User: The target is a NADAR family protein from Actinomycetes: MDTTETTETKAAATAQARSAGPADGPRSVAELTAAAARGERLKYVYFWGHQPPRGGGGVGASCFSQWWPSPFSVDGTVYATAEHWMMAGKARLFGDAEAEARAIAATHPKQAKDAGRSVRGFDDELWRRHRFDLVVEGSVHKFAQDPELCAYLLGTGDRVLVEASPLDRIWGIGLAADDEAAQDPARWRGLNLLGFALMEARQRLAETGQGAGAAGSAR

The starting nanobody, numbered sequentially along its chain, is: QVQLVESGGGLVQPGGSLRLSCAASGFNFSMTVMNWVRQPPGKGLEWVSGINSDGSSTTYADSVEGRFTIIRDNDKKMVYLQMTSLKTEDTAVYYCARYAGGYGVQSFAHEGQGTQVTVSS

Computed backbone of the complex, before any changes:
Amino acid sequence: MDTTETTETKAAATAQARSAGPADGPRSVAELTAAAARGERLKYVYFWGHQPPRGGGGVGASCFSQWWPSPFSVDGTVYATAEHWMMAGKARLFGDAEAEARAIAATHPKQAKDAGRSVRGFDDELWRRHRFDLVVEGSVHKFAQDPELCAYLLGTGDRVLVEASPLDRIWGIGLAADDEAAQDPARWRGLNLLGFALMEARQRLAETGQGAGAAGSAR
Amino acid sequence: QVQLVESGGGLVQPGGSLRLSCAASGFNFSMTVMNWVRQPPGKGLEWVSGINSDGSSTTYADSVEGRFTIIRDNDKKMVYLQMTSLKTEDTAVYYCARYAGGYGVQSFAHEGQGTQVTVSS
């Protein structure tokens, strides 16, 4: 009854414990630009939005969205999406238990985001220092606890994951995928923190052996 | 495979009541936020109500608040919509959904066939 959940939870915990190992590729725009300058061949997967497939098709790149309906459990608490996780974690970082509870209980990721905006005691410098690792942690749990999502993420291989959001300069690149500048990291207008967090989660899950039976074409 | 099966619709007079049911399978229902959406005749889908995984939080569209109640039973993998004080503008096909829309997406996806509610004198 609990074997599948226990196995996936242990895999996520193991992936967290291995987070100190060196990254197997770029994890910032600067590193990515340097890799391109050395002539490394870089392949990209662009994603933005969480449009559901019409007619109920399989998993696609929109599953990388923090708003994708991907519930996961951590220490007995259910997070309805990665956005719920991130906003609850933000509230927890600043000791705002009311905002944390509102984020967890939200029936829509927009409401979770609003709870995160209301966090009392917010310090932008402290948030900037913790937000990346928080999203990596949430991504490990999200993808470890859903075999189809895990297979899709691992199936992207060593590709650079890019959030092509024209309006998000922190988590995305500030450009749409069809903009020619999106193909050149030196021209990106954003940090792509979500893309890099997903790549970090991908590496950790591959190192725990999650990919043995889940490897598949992301393309 | 995800399956959502809606039932309980019918013909009812204005001011009447109905209780819709949705049987869920093929996904982790007890961890999933569930929604009701509806499609009025000749119109697109509109969101009606949502309920978080343990039922501790519910939300409603302004047009139904105070008249409709969303309920879930995680043991039976069921979500319900108790409708009271029905109006002719509540006439629609009703769907349960895991998906509420949002970030860059303008429409809901529904996964079941829905159940027809007709409110008519």

Reply: All structures and outcomes here are computed predictions, unverified by measurement.

User: In the first trial, is binding lost with G50Q+Y103H+V105P+A109D?

Reply: Yes, predicted binding declines sharply. Originally, binder Tyr103, Val105 and Ala109 rest against target Trp67, His50 and Pro52, respectively. The variant has no reliable placement, and no single swap can be blamed.

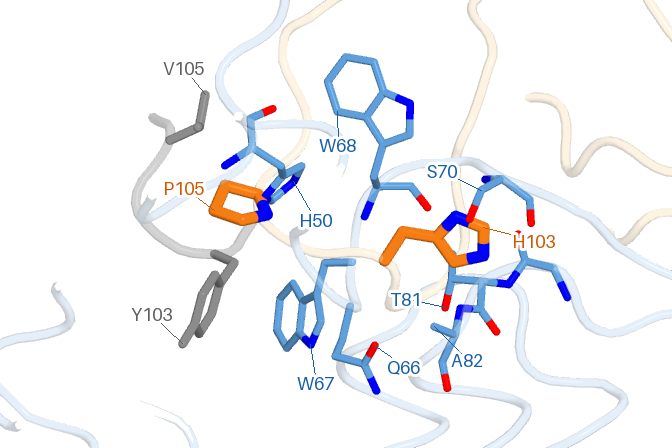
Y103H+V105P, overlaid on the earlier pose near target His50 and Trp67, with old side chains gray, new ones orange and target residues blue. The close-ups each come from a single predicted structure, whose polar contacts are dashed; the text goes by what most predictions agree on, which may be fewer bonds.

User: Does S57L+Y99W+Y103T+S107A weaken or strengthen the association?

Reply: It greatly weakens the modelled association, leaving no dependable pose. Binder Ser57 hydrogen-bonds to the backbone of target Ala105, which leucine's side chain cannot do. Tryptophan may also fit poorly where binder Tyr99 meets target Pro52, Trp68 and Pro69.

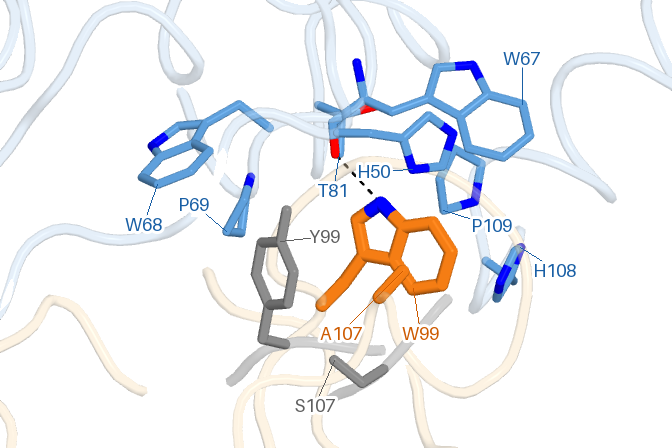
Y99W+S107A near target Trp68 and Pro69.

User: How does N28G+G50I+S53K+Y99W affect the bound state?

Reply: It is predicted to be severely destabilised, with no clear pose. Binder Gly50 and Ser53 only graze target Thr107 and Val78, so little contact is at stake, but added bulk there or at binder position 99 may interfere.

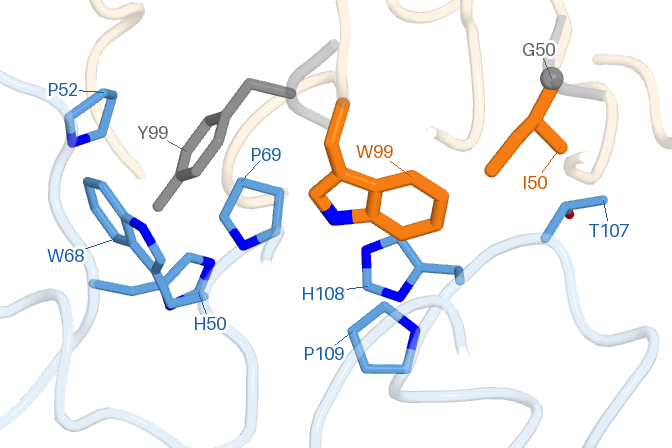
Y99W+G50I, overlaid on the earlier pose near target Pro69 and Thr107.

User: What does M31V+I51V+S53V+S107T do to binding?

Reply: It weakens predicted binding drastically, and the placement becomes uncertain. Binder Met31 lies across target Pro71, Phe72, Ser73 and Val78, a patch that the shorter valine probably cannot span.

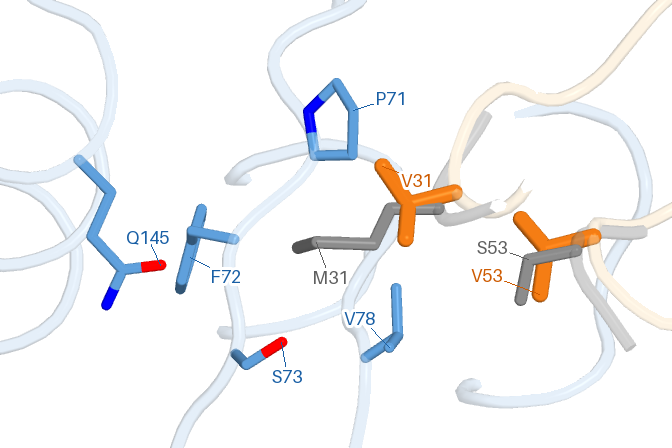
M31V+S53V near target Pro71, Phe72 and Val78.

User: What consequence does G102S have?

Reply: Essentially none; predicted binding is unchanged. Binder Gly102 only brushes target His50, Trp67 and His108, and serine makes no lasting contact. The swap is not kept.

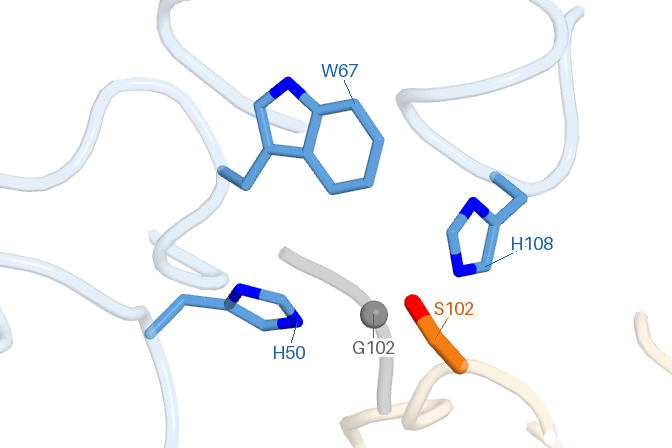
G102S near target His50, Trp67 and His108.

User: With N52D+V105I, is binding tightened or loosened?

Reply: Much loosened, by the look of the prediction, which finds no settled pose. Binder Asn52 hydrogen-bonds to the backbone of target Ala105. Aspartate lacks the amide donor, a plausible cause, though isoleucine could also disturb packing against target His50.

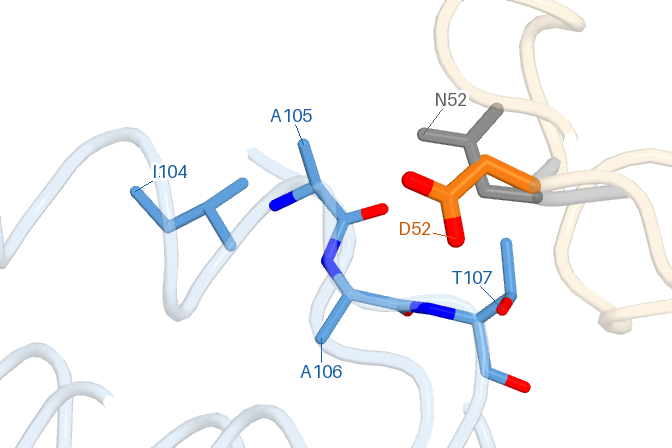
N52D, overlaid on the earlier pose near target Ala105.

User: Is binding lost with I51H+S57R+A100P+G102E?

Reply: Yes, computed binding falls steeply, with no trustworthy placement. Arginine removes the hydroxyl of binder Ser57, a hydrogen-bond partner of target Ala105, and proline may distort the binder's long loop. The starting nanobody remains the best design so far.

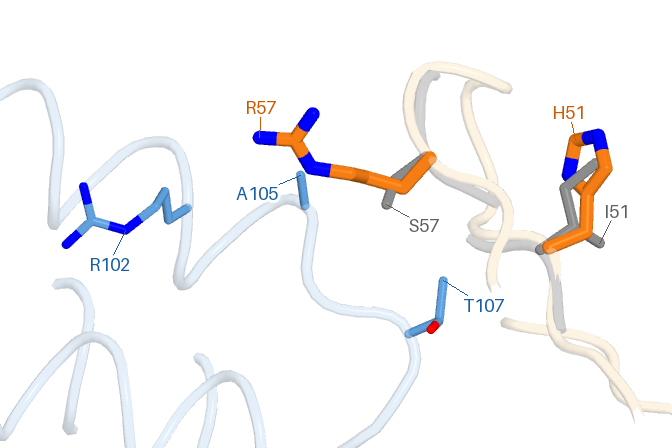
S57R+I51H near target Arg102, Ala105 and Thr107.

User: Does V33I weaken or strengthen the association?

Reply: It strengthens the predicted association. Binder Ile33 keeps valine's contact with target Thr107 and also reaches target Ala80, suggesting that one extra carbon fills a small gap. V33I is carried forward.

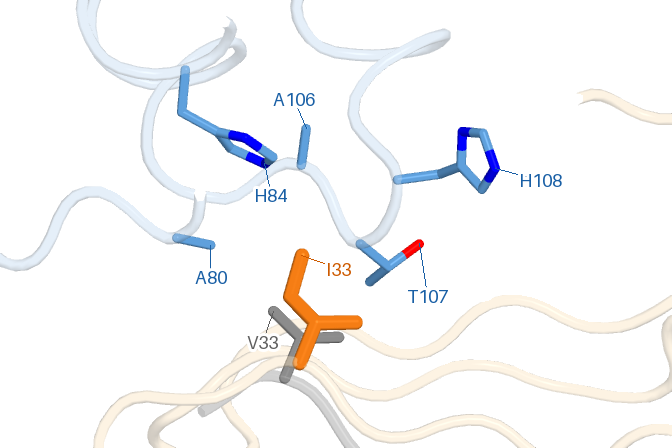
V33I near target Ala80 and Thr107.

User: How would you characterise the impact of Y99Q+A100Q?

Reply: The modelled bound state is destabilised. In the best design so far, binder Tyr99 touches target His50, Pro69 and Pro109; glutamine retains only Pro69. Binder Gln100 gains a hydrogen bond to target Thr107's backbone, but binder Gly101 loses its backbone bond to target His108.

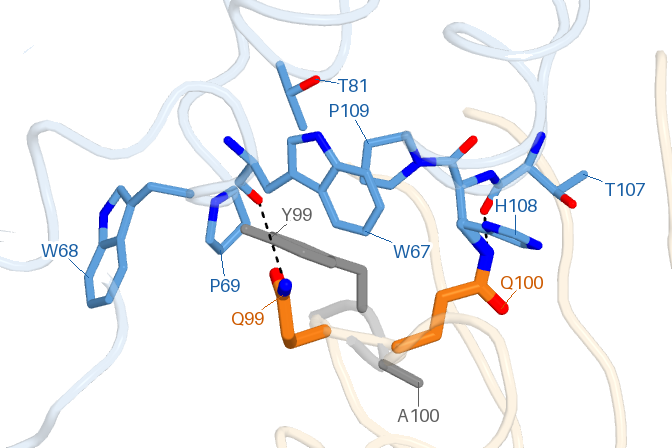
Y99Q+A100Q near target Pro69, Thr107 and His108.

User: What does A100L+G102H+Y103R+F108V do to binding?

Reply: It weakens predicted binding. Binder His102 gains packing against target Trp67, His108 and Lys110, but valine gives up binder Phe108's contacts with target Pro52 and Pro69, which may matter more.

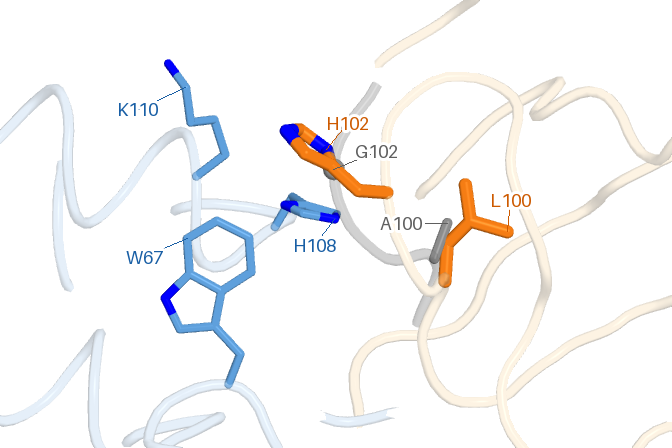
G102H+A100L near target Trp67, His108 and Lys110.

User: What consequence does T59N have?

Reply: Binding is expected to become weaker. Binder Thr59 both hydrogen-bonds to and nestles against target Thr107, whereas asparagine merely skims it and target Gln111. Threonine's compact pairing of hydroxyl and methyl seems to fit better.

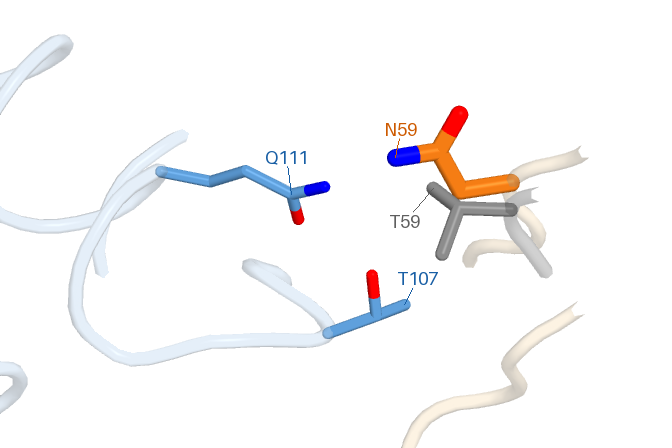
T59N near target Thr107 and Gln111.

User: With Y99V, is binding tightened or loosened?

Reply: Loosened, the prediction suggests. Valine hardly reaches target Pro69 and misses target His50 and Pro109. Like glutamine, it lacks the broad aromatic face that suits proline rings.

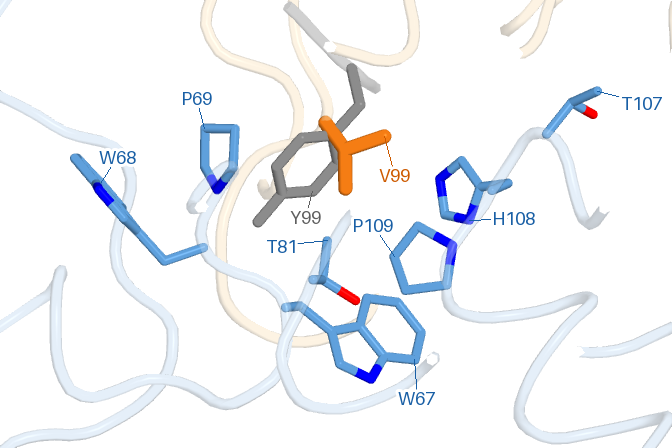
Y99V near target Pro69 and Pro109.

User: Is binding lost with T32F+G102Y?

Reply: No, predicted binding improves. Binder Thr32 only grazes target Pro71, while Phe32 lies against both it and target Pro69. Binder Tyr102 has no persistent contact, so phenylalanine is the likelier contributor, though neither swap is tested alone. Both are carried forward.

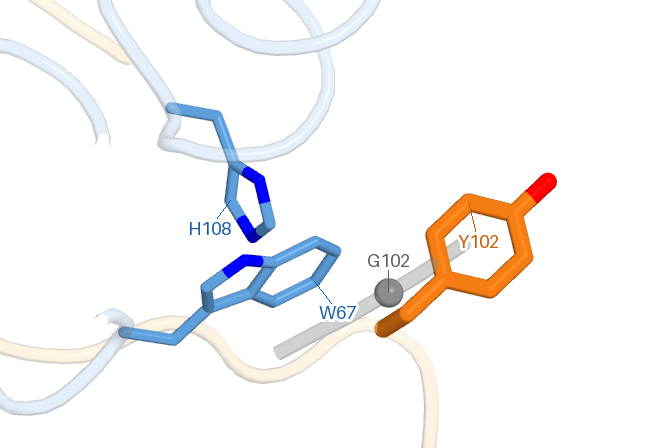
G102Y near target Trp67 and His108.

User: Does I33Y+N52I weaken or strengthen the association?

Reply: It greatly weakens the computed association, and no convincing pose emerges. Tyrosine may be too large for the space by target Ala80 and Thr107, while isoleucine cannot reproduce binder Asn52's hydrogen bond to target Ala105.

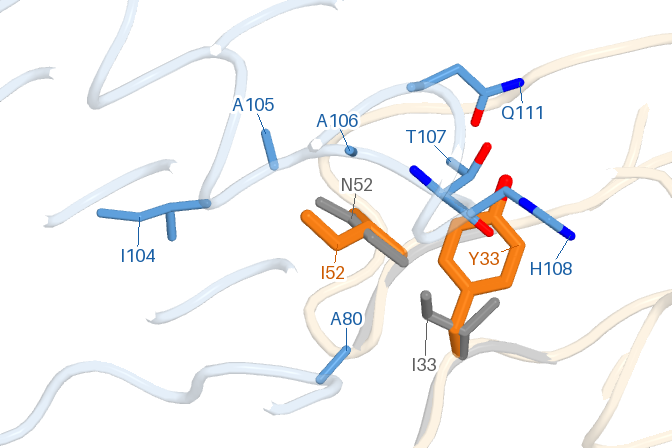
I33Y+N52I, overlaid on the earlier pose near target Ala80, Ala105 and Thr107.

User: How does M31P+I33Q affect the bound state?

Reply: It is predicted to be strongly destabilised, with the placement unresolved. Proline probably cannot cover target Pro71, Phe72 and Val78 as binder Met31 does, and glutamine puts a polar group where binder Ile33 supplies nonpolar packing.

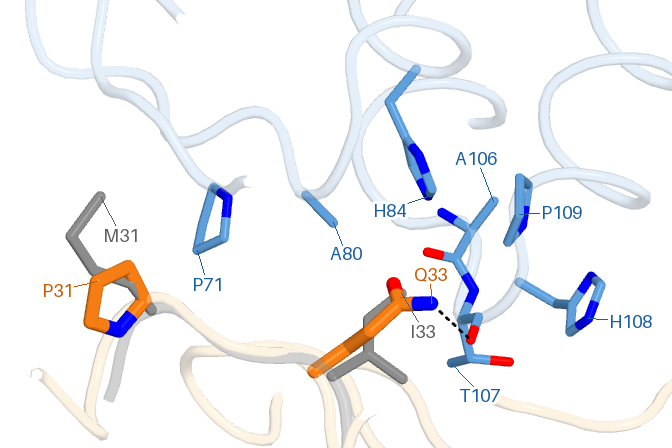
I33Q+M31P near target Pro71, Ala80 and Thr107.

User: What does Q106D do to binding?

Reply: Nothing notable; predicted binding holds steady. Neither side chain consistently touches the target, although binder Tyr99 trades its contacts with target His50 for target Pro109. The best design so far stays as it is.

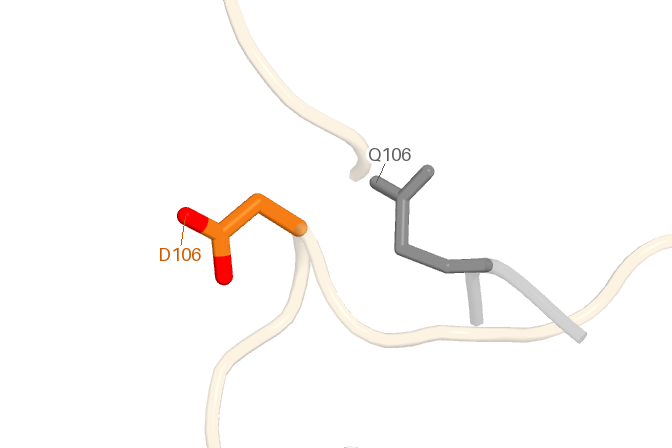
Q106D, with the old binder overlaid on the new pose and no target residue close enough to draw.

User: What consequence does T58K+A100G+G104D+Q106D have?

Reply: Predicted binding becomes stronger, and all these swaps are kept. Where glycine has no stable contact, binder Asp104 hydrogen-bonds to target His50 and His108, plausible donors for a carboxylate. Binder Tyr103 also gains packing against target His108, while binder Tyr99 lets go of target His50. Binder Lys58, Gly100 and Asp106 make little or no contact, which points to G104D without isolating it.

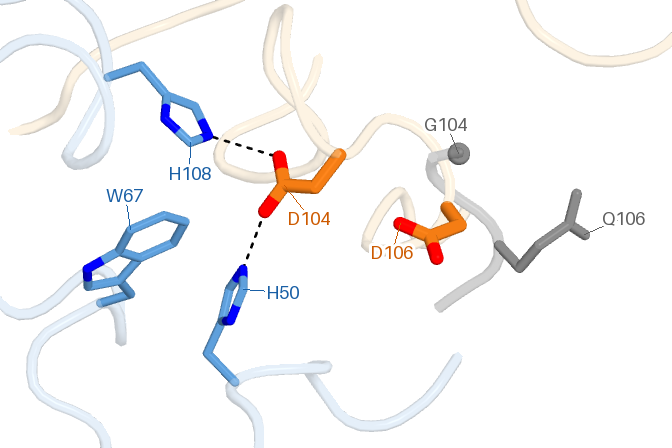
G104D+Q106D, with the old binder overlaid on the new pose, near target His50 and His108.

User: With F32T+Y103G, is binding tightened or loosened?

Reply: Loosened, going by the prediction. Threonine surrenders most of binder Phe32's contact with target Pro69 and Pro71, and glycine removes binder Tyr103's packing against target His108 and Lys110. Either loss could be responsible.

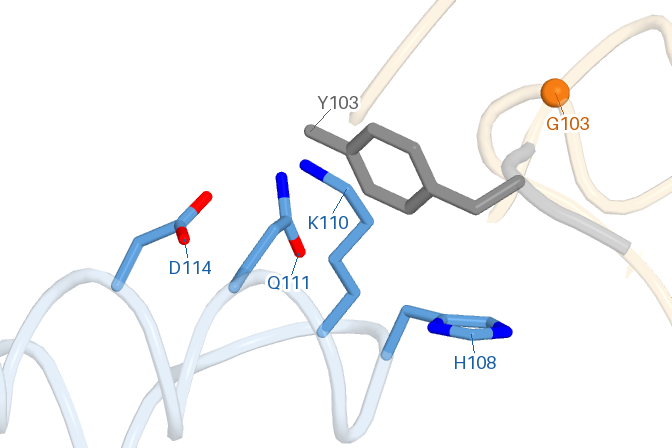
Y103G near target His108 and Lys110.

User: Which design is best overall, and what does this target want from a binder?

Reply: The best carries T32F+V33I+T58K+A100G+G102Y+G104D+Q106D. It has a confidently modelled interface and is predicted to bind far better than the start: QVQLVESGGGLVQPGGSLRLSCAASGFNFSMFIMNWVRQPPGKGLEWVSGINSDGSSKTYADSVEGRFTIIRDNDKKMVYLQMTSLKTEDTAVYYCARYGGYYDVDSFAHEGQGTQVTVSS

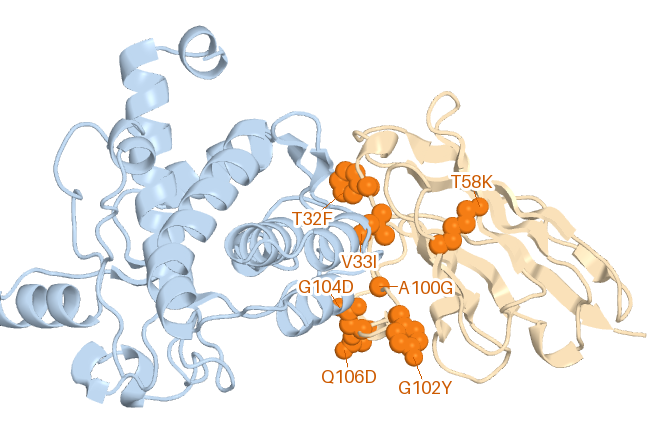
The final complex, with the target pale blue, the binder pale orange and changed side chains as orange spheres.

The predictions favor nonpolar packing from binder positions 31 to 33: a long methionine across target Pro71, Phe72, Ser73 and Val78, a phenylalanine against target Pro69 and Pro71, and an isoleucine by target Ala80 and Thr107. They also favor aromatic rings at binder Tyr99, against target Pro52 and Pro69, and binder Tyr103, against target His108 and Lys110.

Short polar side chains supply the modelled hydrogen bonds: binder Asn52 and Ser57 to target Ala105's backbone, binder Thr59 to target Thr107, and binder Asp104 to target His50 and His108.

Single swaps support binder Ile33, Thr59 and Tyr99; the other preferences are inferred from contacts and combined swaps. The predictions argue against shortening the packing residues, putting a bulky ring or polar group at binder position 33, and replacing the hydrogen-bond partners of target Ala105 and Thr107.